A nanobody against a recombinase domain-containing protein

The surface covered by this nanobody is mostly helical, with nonpolar side chains lying among serines, glutamines and acidic residues. It belongs to a recombinase domain-containing protein from Hyphomicrobiales, and the sequence shown may be a single domain of it. All structures and binding effects described here are predicted by computation rather than measured in a laboratory.

Target sequence: MAQPLPAGFVRDASGVVTKDPDQEVQDRISLVFVSFLSQRTAVRVMRALHAGNLSLPRRDRHGEVCWRRPTIPAVTDMLKNPAYAGAFVYGRKRLRPPGASGHPQKTPRPMPEWRIVVKDKYPAYVSWETFEKVQAILRDNRND

Starting nanobody: EVQLVESGGGLVQAGGSLRLSCVASGITLGRHALAWYRQPPGNERDWVATIHKDFIEYADSVKGRFTVSRDNAKNTLYLQMNSLEPEDTATYYCWDFRYDIWGQGTLVTVSS

A model of the two together, with the target as the first chain:
Amino acid sequence: MAQPLPAGFVRDASGVVTKDPDQEVQDRISLVFVSFLSQRTAVRVMRALHAGNLSLPRRDRHGEVCWRRPTIPAVTDMLKNPAYAGAFVYGRKRLRPPGASGHPQKTPRPMPEWRIVVKDKYPAYVSWETFEKVQAILRDNRND
Amino acid sequence: EVQLVESGGGLVQAGGSLRLSCVASGITLGRHALAWYRQPPGNERDWVATIHKDFIEYADSVKGRFTVSRDNAKNTLYLQMNSLEPEDTATYYCWDFRYDIWGQGTLVTVSS
């Protein structure tokens, strides 16, 4: 039993996770990350998406892709999700977090202490190195 | 094989103009988010402009002076730089987000 896949991923008939073949879904996910690297805050990304009349792909209660007006939490949740960098993360209280796979240098920081990060599990929208830059920017923004 | 090659840098007097090019091979530019960055001497790379389909953003320091554009038939990203100032002196890089690759850079020197 797999957990629901984030928007941007689908499972093929053999159970393999691939990118959503809908190019607009893929482009919008990429746009969120690239705009954040440029704008440096989720608020500015949200405003840029609003100004362009662009929505975000989400999953509804039935697992289908739906398009929603961007909000700061929705942008932030996408930016924090390591699945977009190709990583599988064990959940929190329901999944055991045996040993972190990352190291402090060029490896990802462990997000929660209870999680295991397995890199290269999903097709990546963003490189791991770039994902780490995104996390550093998000952390610096909290200190404001 | 994906490659990005910048060109068009050089020495220009303040107030002048230059047009930088970034030629891509191995990718189709019309589907990728692309950006221009610059690295002033002794400093970190600074973001300049981003283009993704019809979505275009500029850093505040260059807005109104620089224009990014793309020619899909030539698979080339452009940066038109007008009203250049000495503070624009830097090595300019193009960057492809999807592959996370950089070109080798092209040096722009703006003299007073």

Each round makes a substitution in the template, meaning the best design so far. At first this is the starting nanobody.

Round 1 puts glutamine in place of Phe55, a residue in the binder's CDR2 loop that rests against the target's Leu31, Ala48 and Leu54. The variant is predicted to bind far worse. It has no reliable placement on the target, so its contacts cannot be read, but a polar amide is probably a poor cover for three nonpolar side chains.

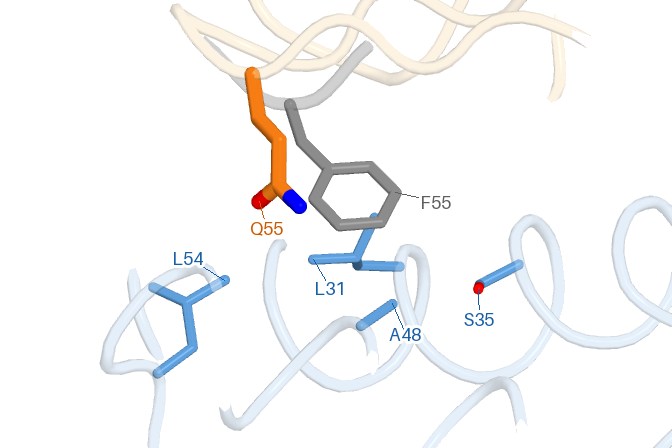
Glutamine (orange) in place of binder Phe55 (gray), with target Leu31, Ser35, Ala48 and Leu54 (blue). In every panel, a dashed line is a polar contact in that particular model; the text counts only contacts that most of the models share.

Round 2 tries tryptophan in place of Asp100 in the binder's CDR3. The aspartate hydrogen-bonds to the target's Ser127 and Thr130, while lying near the like charge of its Glu129. The result is a far poorer predicted binder, with no dependable bound structure. Any relief of charge repulsion seems to be outweighed by losing the hydrogen-bonding carboxylate and adding a bulky ring.

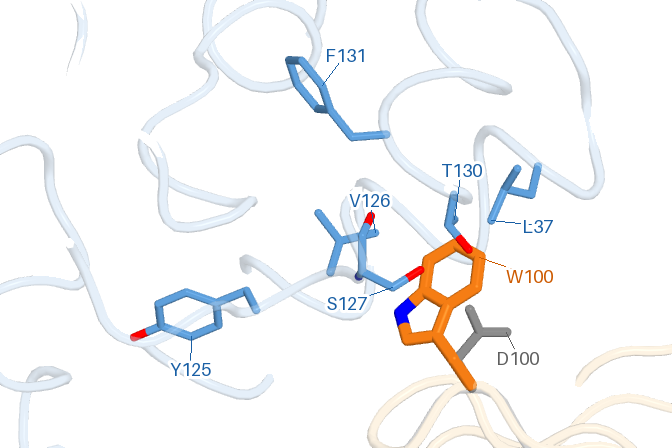
Tryptophan in place of binder Asp100, overlaid on the template's pose, with target residues including Val126, Ser127 and Thr130.

In round 3, isoleucine in place of Phe55 changes the binder's cover for target Leu31, Ala48 and Leu54. This design is predicted to bind much worse, and its position on the target is uncertain. Isoleucine is nonpolar too, which suggests that the patch also calls for the reach or flat face of the ring.

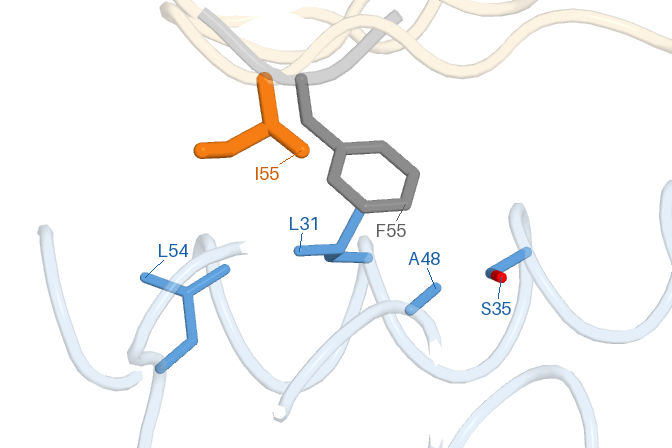
Isoleucine in place of binder Phe55, beside target Leu31, Ser35, Ala48 and Leu54.

Round 4 introduces tyrosine in place of Phe97, a CDR3 residue nestled against the target's Ser30, Phe33, Val34, Leu37 and Val126. The variant is a much poorer predicted binder. No trustworthy complex emerges, but since tyrosine adds only a hydroxyl, the site may lack either room or a hydrogen-bond partner for that group.

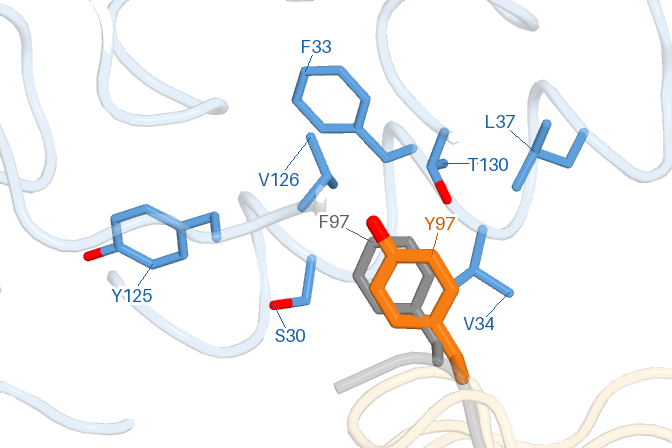
Tyrosine in place of binder Phe97, among target Ser30, Phe33, Val34, Leu37 and Val126.

Round 5 sets tryptophan in place of the binder's Phe97, whose ring touches those same five target residues. The nanobody is predicted to bind far worse, and how it would sit is unclear. The indole is largely nonpolar but bigger than a phenyl ring, so crowding is a plausible cause.

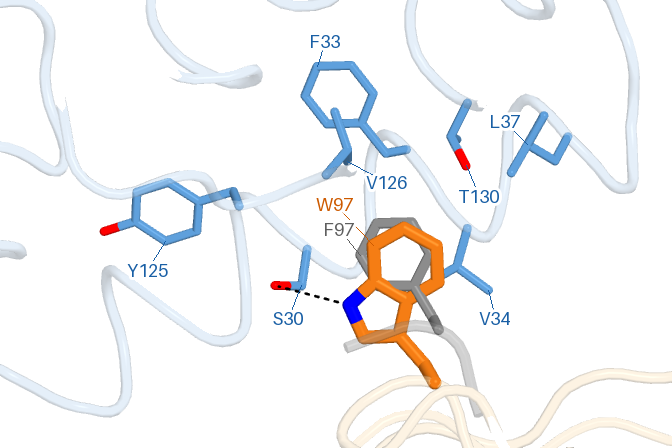
Tryptophan in place of binder Phe97, with target residues including Phe33, Val34, Leu37 and Val126.

With aspartate in place of Phe97, round 6 alters the same binder contact with the target's Phe33, Val34 and their neighbours. A far poorer predicted binder results, again without a reliable bound arrangement. Aspartate is small enough to fit, so the likelier costs are lost nonpolar contact and the stripping of water from a charged group.

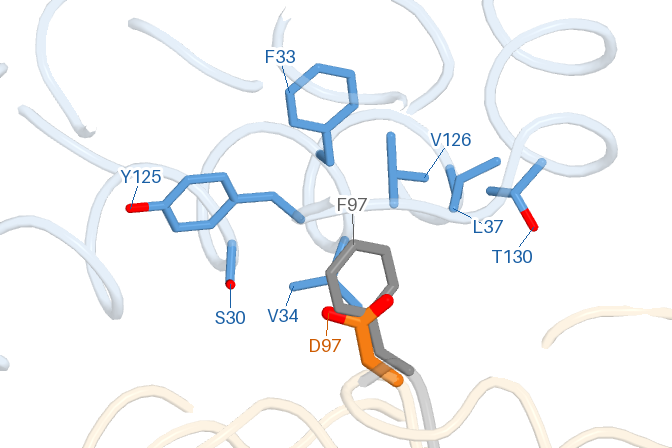
Aspartate in place of binder Phe97, overlaid on the template's pose, near target Ser30, Phe33, Val34, Leu37 and Val126.

Round 7 uses valine in place of Phe55, the binder's contact with target Leu31, Ala48 and Leu54. It is predicted to bind much worse, and the model cannot place it with assurance. Like isoleucine, valine branches close to the backbone and probably cannot span the patch that phenylalanine covers.

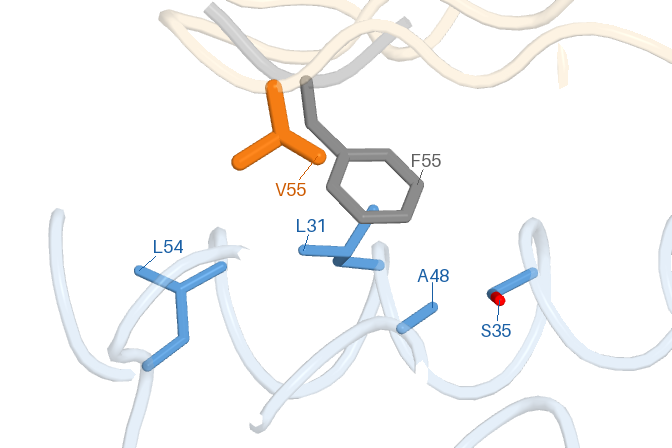
Valine in place of binder Phe55, facing target Leu31, Ser35, Ala48 and Leu54.

Round 8 moves to the binder's CDR1, with glutamate in place of Ala33, whose methyl group meets the target's Val34. This is a far poorer predicted binder. Its contacts are unresolved, though a long, charged side chain would plausibly be both cramped and poorly solvated against the valine.

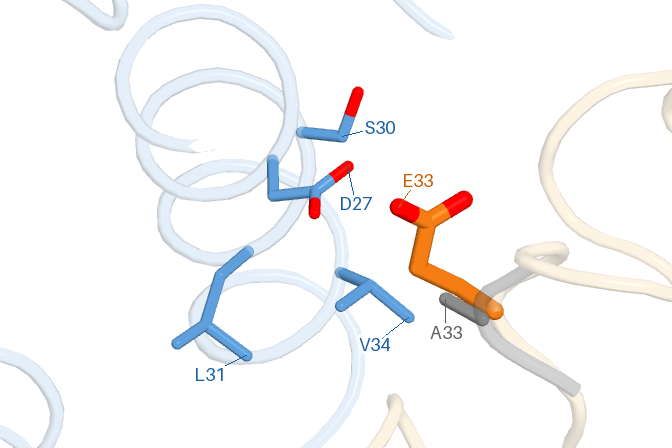
Glutamate in place of binder Ala33, with target Asp27, Ser30, Leu31 and Val34.

Threonine in place of Arg31 is the substitution in round 9. In the template, this CDR1 arginine hydrogen-bonds to the target's Gln23. The variant is predicted to bind worse, although the loss is smaller than in the preceding rounds. No clear binding geometry is found, but threonine is probably too short to reach the glutamine.

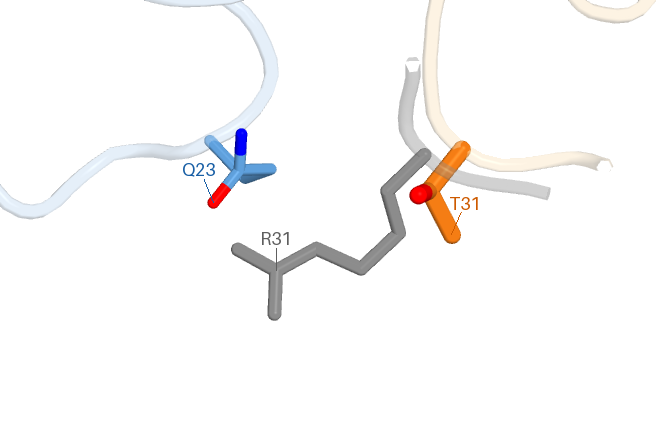
Threonine in place of binder Arg31, shown with target Gln23.

Round 10 puts asparagine in place of His52 in CDR2. The histidine hydrogen-bonds to the backbone of the target's Asp27 and lies against both that residue and Leu31. The design is a much poorer predicted binder, with an uncertain orientation on the target. Asparagine can also form hydrogen bonds, but it may be unable to supply the ring's reach and contact surface together.

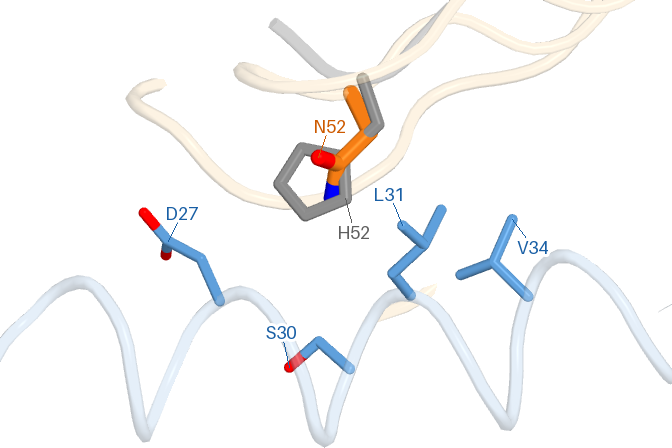
Asparagine in place of binder His52, beside target Asp27, Ser30, Leu31 and Val34.

Round 11 tries leucine in place of Phe97, the binder ring that meets target Ser30, Phe33, Val34, Leu37 and Val126. The variant is predicted to bind better and becomes the template. Leucine keeps steady contact only with Ser30 and Val126, so added contact at this position does not explain the gain. Taken with tyrosine, tryptophan and aspartate, it suggests a tight site that suits a nonpolar side chain somewhat smaller than phenylalanine.

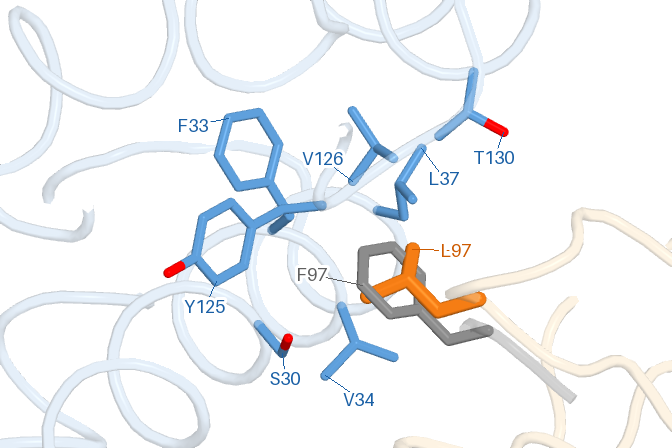
Leucine in place of binder Phe97, among target Ser30, Phe33, Val34, Leu37 and Val126.

On the template carrying Leu97, round 12 introduces tyrosine in place of Asp100. Here the aspartate rests on the target's Ser127, hydrogen-bonds to it and to Thr130, and remains near Glu129. The outcome is a far poorer predicted binder that cannot be reliably positioned. As with tryptophan, a large aromatic group seems ill suited to replace a compact partner for two hydroxyl-bearing residues.

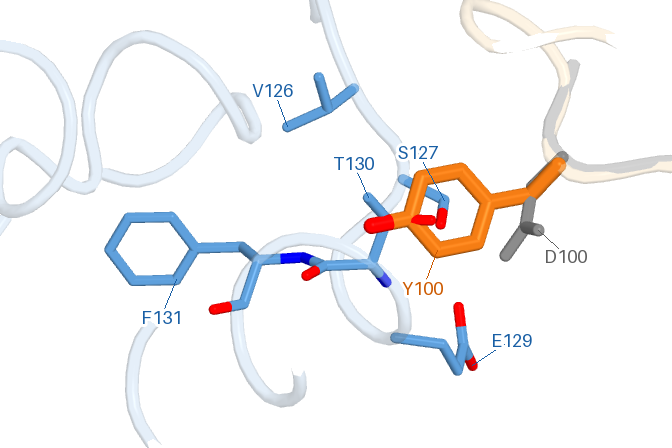
Tyrosine in place of binder Asp100, overlaid on the template's pose, with target residues including Ser127, Glu129 and Thr130.

Round 13 has serine in place of Asp100, the binder's hydrogen-bond partner for target Ser127 and Thr130. This nanobody is predicted to bind worse. The serine only grazes the target's Ser127, Glu129 and Thr130. It removes the like charge without adding bulk, but appears too short to maintain the two hydrogen bonds.

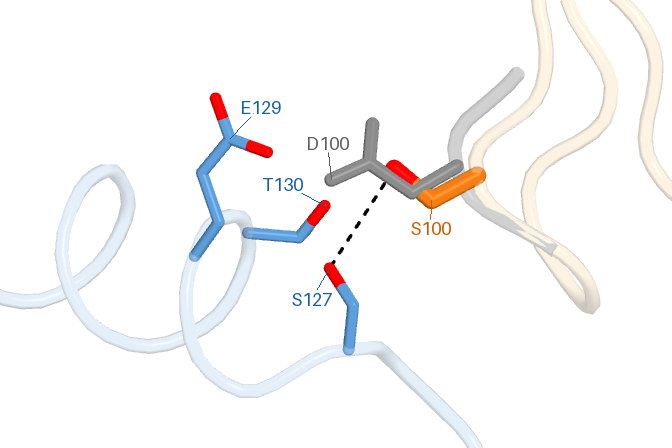
Serine in place of binder Asp100, near target Ser127, Glu129 and Thr130.

In round 14 the binder receives arginine in place of Gly30, a CDR1 residue with no persistent contact with the target. The variant is a better predicted binder, and Arg30 joins Leu97 in the template. The arginine makes no lasting contact either, so contacts do not explain the result. It might restrict the loop's flexibility or add a distant attraction to the target's acidic residues, but both ideas are conjecture.

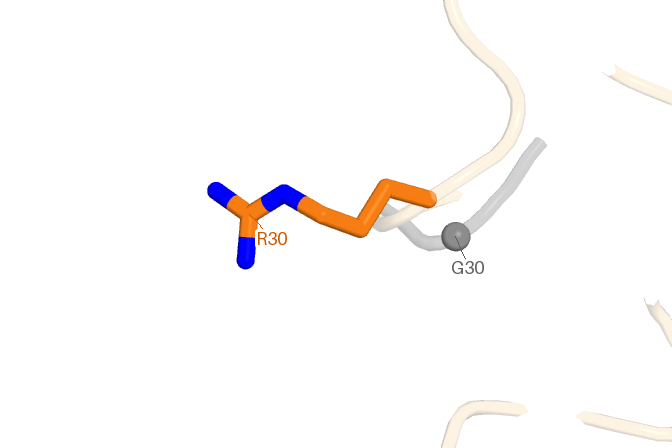
Arginine in place of binder Gly30, with no target residue close enough to be drawn.

Round 15 sets asparagine in place of the binder's Asp100, which still hydrogen-bonds to target Ser127 and Thr130 beside Glu129. The design is predicted to bind worse, and the template keeps its aspartate. Asparagine retains the bond to Ser127 and forms one to Glu129, but loses the one to Thr130. Since the two side chains are similar in size, bonding to Ser127 and Thr130 together seems to matter more than avoiding the nearby negative charge.

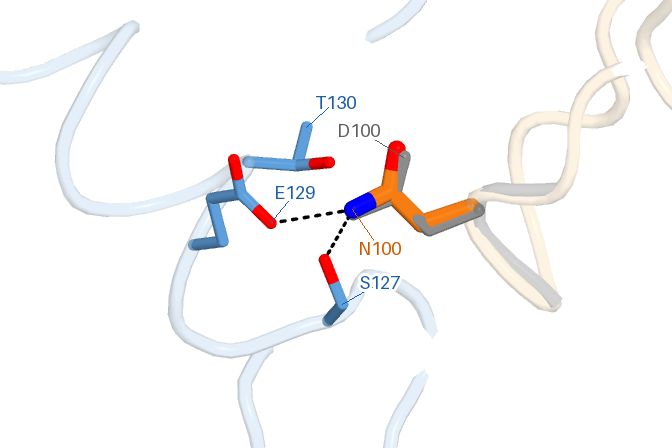
Asparagine in place of binder Asp100, with target Ser127, Glu129 and Thr130.

The best design overall carries arginine in place of Gly30 and leucine in place of Phe97. It is predicted to bind far better than the starting nanobody, and its interface is modelled with confidence.

Final nanobody: EVQLVESGGGLVQAGGSLRLSCVASGITLRRHALAWYRQPPGNERDWVATIHKDFIEYADSVKGRFTVSRDNAKNTLYLQMNSLEPEDTATYYCWDLRYDIWGQGTLVTVSS

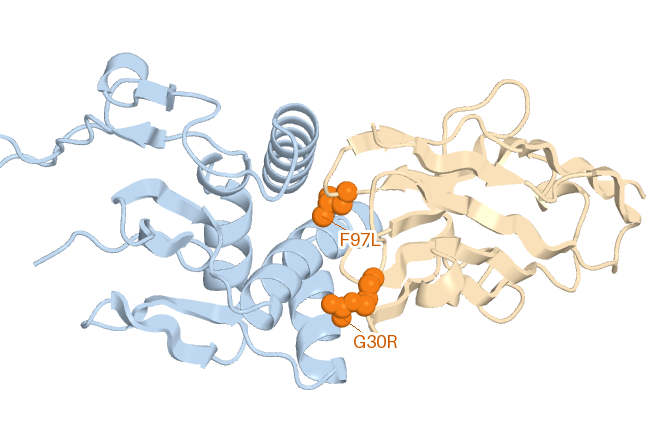
The whole final complex, with the target in pale blue, the binder in pale orange and the side chains of binder Arg30 and Leu97 as orange spheres.

The predictions favor a binder that matches this target's nonpolar surface in size and shape. Binder position 55 does best with phenylalanine over target Leu31 and Ala48, whereas position 97 does best with the smaller leucine against target Ser30 and Val126. Binder Ala33 offers a small, uncharged partner for target Val34. The binder's Trp47, Thr50, Glu57 and Trp95 also meet the target between Val34 and Gln39, and its Lys53 forms salt bridges with target Glu24 and Asp27, but no round tests these positions.

Among the polar contacts, the predictions favor keeping the binder's long Arg31 for target Gln23 and Gln26, its His52 for the backbone of target Asp27, and its Asp100 for target Ser127 and Thr130, despite the neighbouring Glu129. They also prefer arginine to glycine at binder position 30, outside the direct contacts. They count against glutamine or short branched side chains at binder position 55, added bulk or polarity at 97, a long acidic group at 33, and replacing the aspartate at 100, above all with a large aromatic ring.